The target is a DUF370 domain-containing protein from Eubacteriales, possibly a single domain of it, and the starting design is a 73-residue minibinder.

Target sequence: MNIYFYKIKIVWVIDLYLHLGGDEIVNIKDIVAIMDIEKTTLSPLTREFLKMAEEEGFIKTIIDGEIPKSFIVAYKNGMQVIYLSPLSVTTLYRRYKKLEMLRRQAIG

Starting design: EEEEEEEEAQRFFRALLSLFMEVIRKLKREGRDTRSVRRRLIREFLRSLREIARKVHGFLYFADDAVRAIRRQ

A model of the two together, with the target as the first chain:
Amino acid sequence: MNIYFYKIKIVWVIDLYLHLGGDEIVNIKDIVAIMDIEKTTLSPLTREFLKMAEEEGFIKTIIDGEIPKSFIVAYKNGMQVIYLSPLSVTTLYRRYKKLEMLRRQAIG
Amino acid sequence: EEEEEEEEAQRFFRALLSLFMEVIRKLKREGRDTRSVRRRLIREFLRSLREIARKVHGFLYFADDAVRAIRRQ
């Protein structure tokens, strides 16, 4: 058995989950995009897209009653989902960086 | 090289969103804008975003109207 190949496989199987707010977590392997709502909705195209996505059932609001700051394109159980999160993109990025640092330490 | 892939991802995202909206508008004018067609187009758009993310070996990070690639190891 190739010991280095076995170690690489184990790292790839380790699931790391990003907390999106409320009780929602998503495997970082399933995240496609993290977008700032205020900045990206300056574009009318983005606003129109999000409206259609909501009407067609792709939107999942993490905390009702809170103003969303970001939207996250991801896969959940093989299904496409767009999360509306009250957490800023900056907050989500910091959490991601911390997870990546922990994963790097586990490899190294 | 990494900077070139990020710039390409930005161009693809903007072109993709513009194309998606243009197709929706055209279907609306022709009276062929049904729920099933809209859902399929949204899924196609989201699938295309995933392909862009895969090219940068990570996910797309949009802050301040800029596309940035965030790589996973």

The binder's first two helices cover target Leu45, Phe49, Met52 and Phe58, with arginines reaching target Glu56. A short binder strand pairs with the target strand running from Val32 to Asp36, and the binder's tail lies near target Tyr93 and Tyr96. Every structure and binding outcome here is computed, and none comes from measurement.

## Design 1

Binder Leu60 pairs its backbone with target Val32 and Ile34 and touches Ala33. Is L60H predicted to make the binder stickier?

Prediction: No, about equally sticky, so the starting design stays. The binder shifts, and His60 hydrogen-bonds to target Tyr96 and the Ile31 backbone. These bonds may offset the lost pairing.

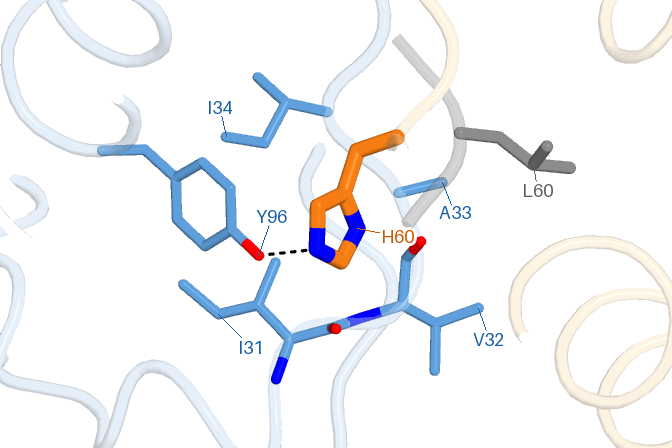
L60H with target Ile31, Val32, Ala33, Ile34 and Tyr96, showing the old side chain in gray, the new in orange and target residues in blue. Each close-up shows one of several predicted models, with close polar atoms joined by dashes; some don't hold up in repeat predictions, and the text doesn't count them.

## Design 2

Binder Phe45 touches target Phe49, Leu49 grazes target Val32 and Met35, Tyr61 meets target Val89 and Tyr93, and Ile70 meets target Tyr93 and Tyr96. Do F45I, L49W, Y61W and I70Q reduce predicted affinity?

Prediction: Yes, affinity seems to decrease. Both tryptophans lie against the target's strands, Ile45 keeps its partner, and Gln70 has none. The added bulk may explain why the binder shifts, though no substitution is isolated.

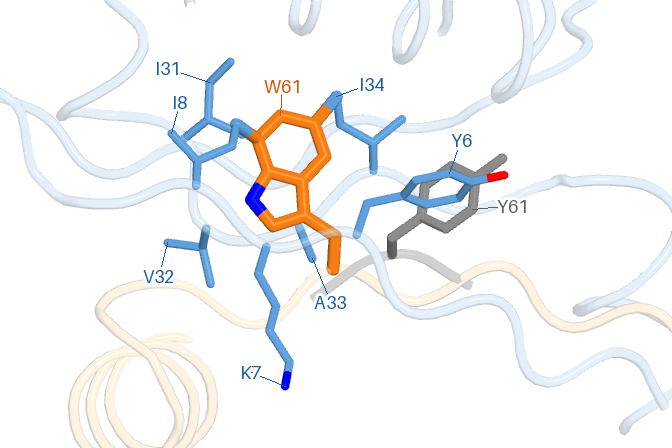
Y61W with target Ile31, Val32, Ala33 and Ile34.

## Design 3

Binder Arg39 touches target Glu56, Arg43 meets target Phe58 and Gln80, Gly58 grazes target Ile31, and Phe62 pairs with target Ile34 and Asp36. What would you expect from R39N, R43Y, G58L and F62L?

Prediction: Expect weaker binding, likely. Asn39 bonds to the target's Glu56 backbone and Tyr43 rests on target Gln80, but neither new leucine holds a contact. The strand pairing frays, which may contribute.

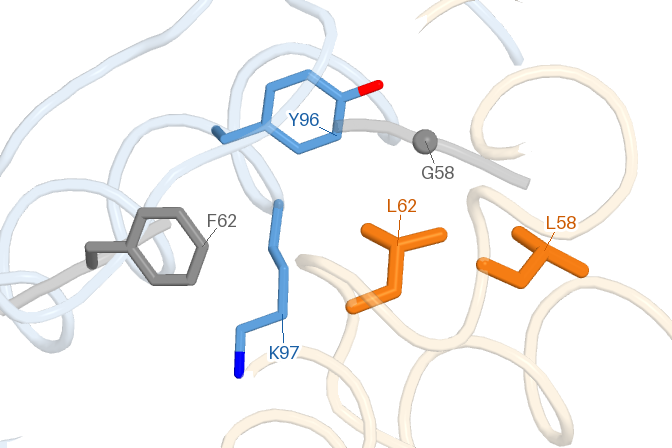
F62L and G58L near target Tyr96 and Lys97, with the old binder laid onto the new pose.

## Design 4

Binder Leu46, in the second helix, nestles among target Phe58, Val73, Gln80 and Ile82. Will the target be bound less tightly in the model after L46Q?

Prediction: Yes, far less tightly. The binder no longer docks reliably. This largely hydrophobic patch probably leaves glutamine's polar amide short of hydrogen-bond partners.

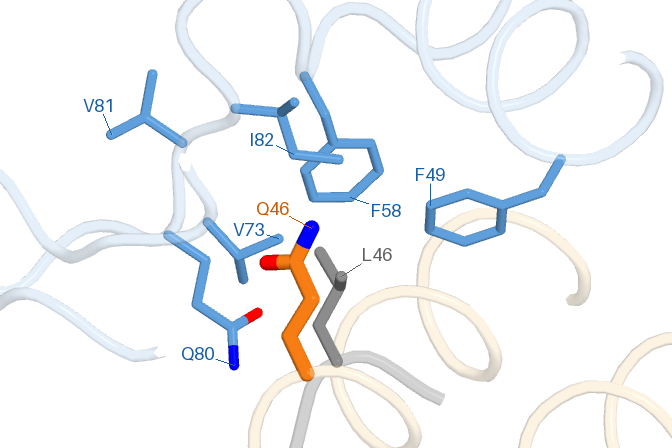
L46Q with target Phe49, Phe58, Val73, Gln80 and Ile82.

## Design 5

Binder Phe45, also in the second helix, rests against target Phe49. Assume F45K were introduced. Is binding predicted to drop?

Prediction: Yes, predicted to drop sharply. Lys45 finds no stable partner, and the binder shifts, separating its Leu46 from target Val73. A charged side chain is probably a poor cover for the target's aromatic ring.

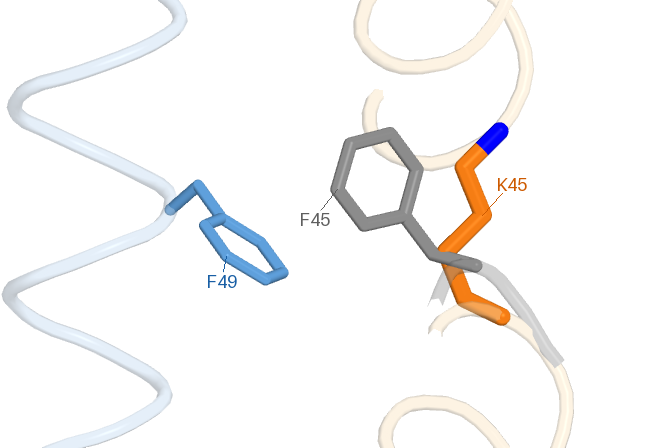
F45K with target Phe49.

## Design 6

Binder Phe62 lies on target Met35 and pairs its backbone with Ile34 and Asp36. Does F62V make the modelled binder stickier?

Prediction: No, about equally sticky, and it is not kept. The binder moves, placing Val62 against target Tyr93. This stretch appears able to settle in more than one way.

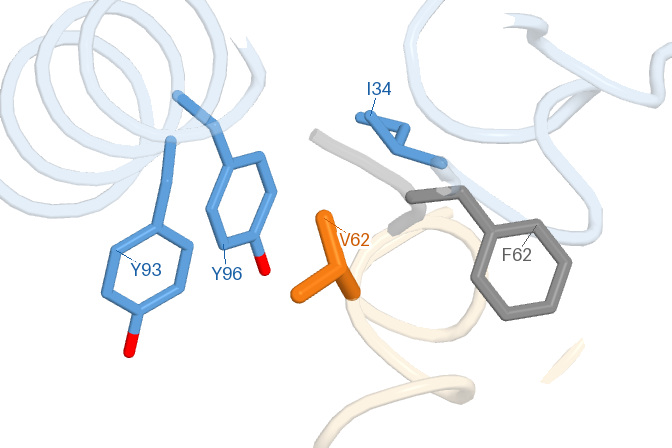
F62V with target Ile34, Tyr93 and Tyr96, with the old binder laid onto the new pose.

## Design 7

Binder Arg39 touches target Glu56, Phe45 touches target Phe49, Leu46 sits by target Val73 and Ile82, and Asp65 meets target Lys39. Do R39L, F45Y, L46R and D65N reduce computed affinity?

Prediction: Yes, affinity seems to decrease greatly. No convincing complex emerges. Charged Arg46 is a plausible cause, since glutamine alone is disruptive there, but the other substitutions may contribute.

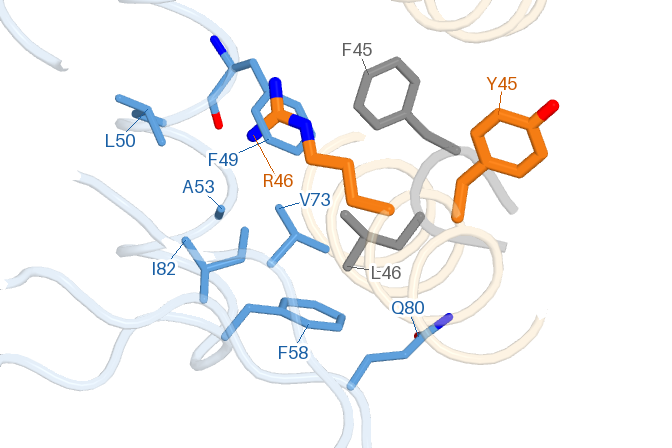
L46R and F45Y with target Phe49, Phe58, Val73 and Ile82, with the variant laid onto the earlier design's pose.

## Design 8

Binder Ile42, in the second helix, fits among target Phe49, Met52, Glu56 and Phe58. What would you expect if I42E were applied?

Prediction: Expect much weaker binding, likely. The binder's placement becomes uncertain. Glutamate would bury a negative charge among hydrophobic groups and beside target Glu56, both probably costly.

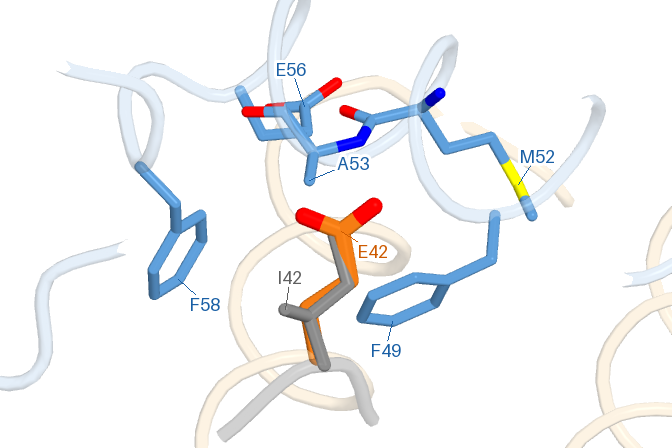
I42E with target Phe49, Met52, Glu56 and Phe58, with the variant laid onto the earlier design's pose.

## Design 9

Binder Ala66, in the third helix, has no consistent target contact. Will the target be bound less tightly in the model after A66E?

Prediction: No, more tightly, making this the best design so far and the basis for what follows. Glu66 touches target Thr90 and forms a salt bridge with Arg94, while binder Asp64 gains a hydrogen bond to target Thr90. The longer, acidic side chain probably helps by reaching an opposite charge.

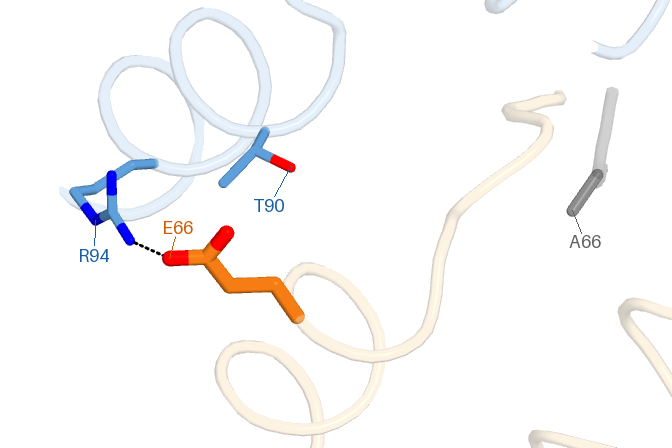
A66E with target Thr90 and Arg94, with the old binder laid onto the new pose.

## Design 10

Binder Glu6, early in the first helix, lies away from the target. Assume E6L were introduced. Is binding predicted to drop?

Prediction: Yes, predicted to drop. Leu6 makes no contact either, yet the binder shifts and its Asp64 and Glu66 leave target Thr90. The contacts do not explain this distant effect.

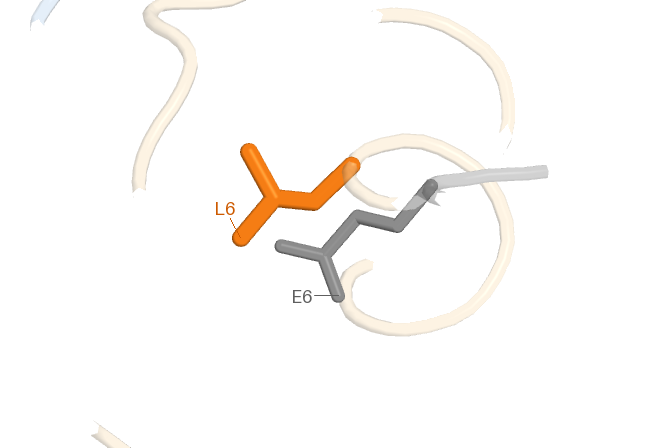
E6L, with no target residue close enough to draw.

## Design 11

Binder Phe13 touches target Met35, and Met21 touches target Leu45, Glu48 and Met52. Binder Phe59 spans target Ile31, Val32, Ile34, Tyr93 and Tyr96, while Ile70 meets target Tyr93 and Arg94. Are F13Y, M21F, F59P and I70E predicted to make the binder stickier?

Prediction: Yes, stickier, and all four join A66E in the best design so far. Tyr13 adds a hydrogen bond to target Thr46, and Phe21 reaches target Phe49. Pro59 retains only target Ile31 and Tyr96, Glu70 has no steady partner, and binder Glu66 loses its salt bridge. Gains along the first helix may outweigh these losses, but no single substitution can be credited.

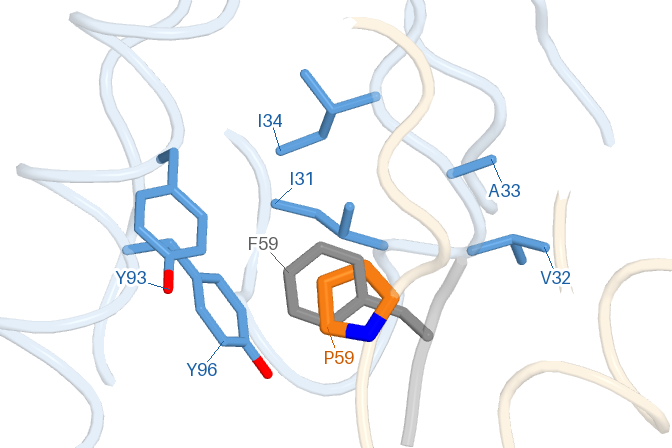
F59P with target Ile31, Val32, Ile34, Tyr93 and Tyr96.

## Design 12

Binder Leu17 and Phe21 both cover target Leu45 and Phe49, Arg39 forms a salt bridge with target Glu56, and Tyr61 touches target Ile34 and Tyr93. Do L17K, F21Y, R39K and Y61K reduce predicted affinity?

Prediction: Yes, affinity seems to decrease greatly. The binder shifts, Lys17 comes away, and Tyr21 keeps only target Leu45. Lys39 lacks the salt bridge, and Lys61 meets target Val89 and Tyr93. Uncovering the target's hydrophobic helix face may be part of the cost.

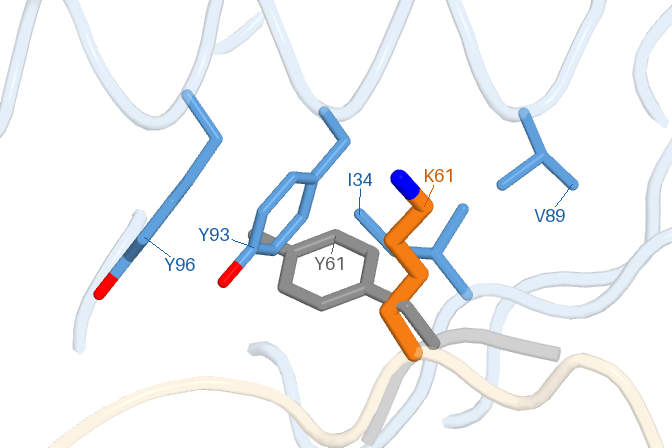
Y61K with target Ile34, Val89, Tyr93 and Tyr96.

## Design 13

Binder Phe21 and Phe45 both touch target Phe49, Arg39 pairs with target Glu56, and Ala53 touches target Val32. What would you expect from F21I, R39V, F45M and A53W?

Prediction: Expect much weaker binding, likely. Met45 still reaches target Phe49, but Ile21 does not, and Val39 cannot form a salt bridge. Trp53 spreads onto target Ala33, possibly crowding binder Leu60, which loses its backbone bond to target Val32.

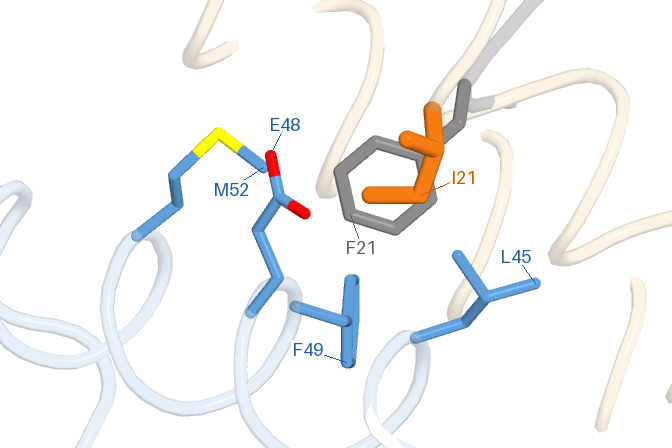
F21I with target Leu45, Glu48, Phe49 and Met52.

## Design 14

Binder Leu17 and Phe21 lie on target Leu45 and Phe49, Arg39 pairs with target Glu56, and Leu60 touches target Ala33. Will the target be bound less tightly in the model after L17Y, F21W, R39M and L60F?

Prediction: Yes, far less tightly. Trp21 adds contact with target Met52 and Phe60 with target Met35. Tyr17 hydrogen-bonds to target Thr46, while binder Tyr13 loses that bond and Met39 has no salt bridge. Larger rings may crowd the fit, though the contacts hardly explain so large a drop.

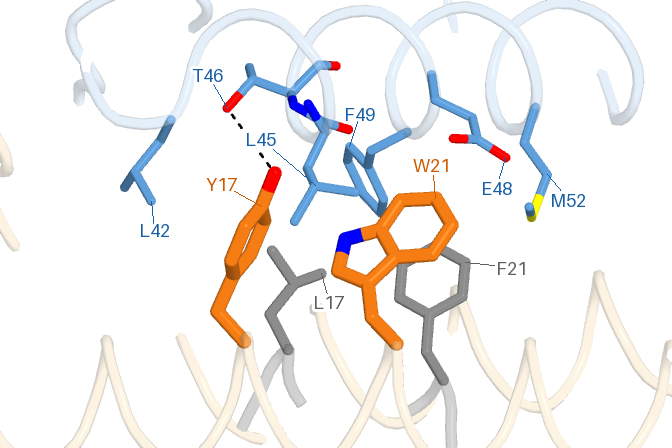
F21W and L17Y with target Leu45, Thr46, Phe49 and Met52.

## Design 15

Binder Ser18 grazes target Leu45, Arg38 forms a salt bridge with target Glu56, Arg43 meets target Phe58 and Gln80, and Ala53 touches target Val32. Assume S18A, R38L, R43V and A53E were introduced. Is binding predicted to drop?

Prediction: Yes, predicted to drop. The new side chains keep much the same neighbours, but Leu38 cannot form the salt bridge, and binder Arg35 loses its own. Weaker charge pairing around target Glu56 may be responsible.

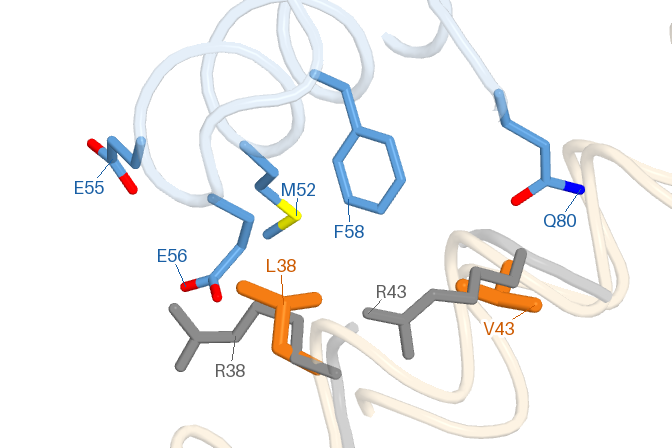
R43V and R38L with target Met52, Glu56, Phe58 and Gln80.

## Design 16

Binder Tyr61, in the strand, touches target Ile34 and Tyr93. Is Y61I predicted to make the binder stickier?

Prediction: No, about equally sticky, so Tyr61 stays. Ile61 touches the same residues, suggesting that a hydrophobic side chain serves here without a ring or hydroxyl.

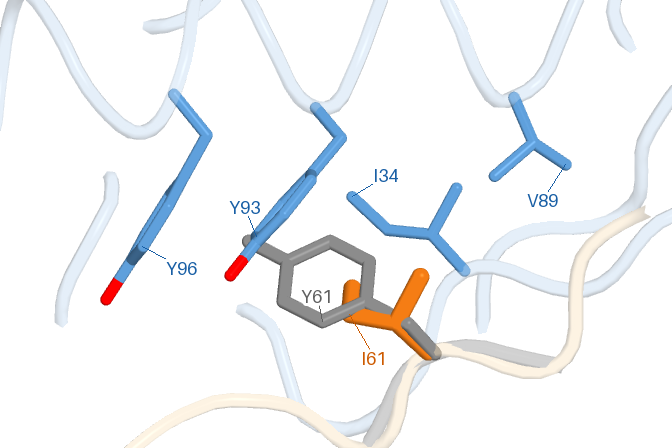
Y61I with target Ile34, Val89, Tyr93 and Tyr96.

## What the target favors

The best overall is design 11, carrying F13Y, M21F, F59P, A66E and I70E. It has a confidently modelled interface and far stronger predicted binding than the start.

Final sequence: EEEEEEEEAQRFYRALLSLFFEVIRKLKREGRDTRSVRRRLIREFLRSLREIARKVHGPLYFADDEVRAERRQ

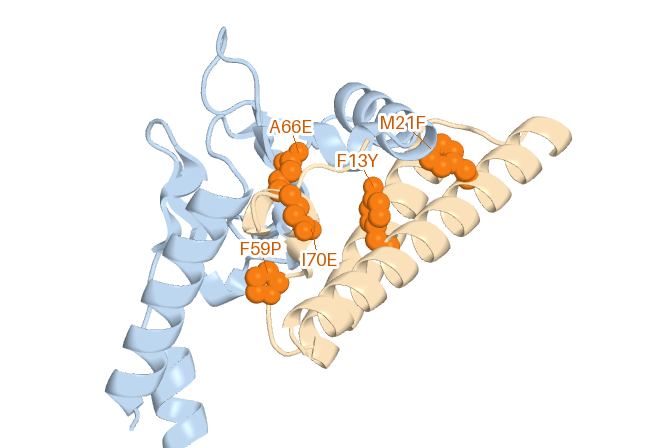
The whole final complex, with the target pale blue, the binder pale orange and side chains that differ from the start as orange spheres.

The predictions most clearly favor hydrophobic side chains at binder positions 42, 45 and 46, covering target Phe49, Met52, Phe58, Val73 and Ile82. A single polar or charged replacement at any of them sharply weakens predicted binding.

With less certainty, because these positions change only in groups, the predictions favor binder Leu17 and Phe21 on the target's helix face, Tyr13 bonding to target Thr46, and arginines around target Glu56. Glutamate at binder position 66 helps on its own, although its salt bridge does not persist.

The binder strand at positions 60 to 62 is more forgiving, accepting histidine, isoleucine and valine respectively, one at a time. The predictions argue against burying charge in the central patch, adding bulky rings merely to gain contact, or assuming that a distant surface position such as binder Glu6 is free to change.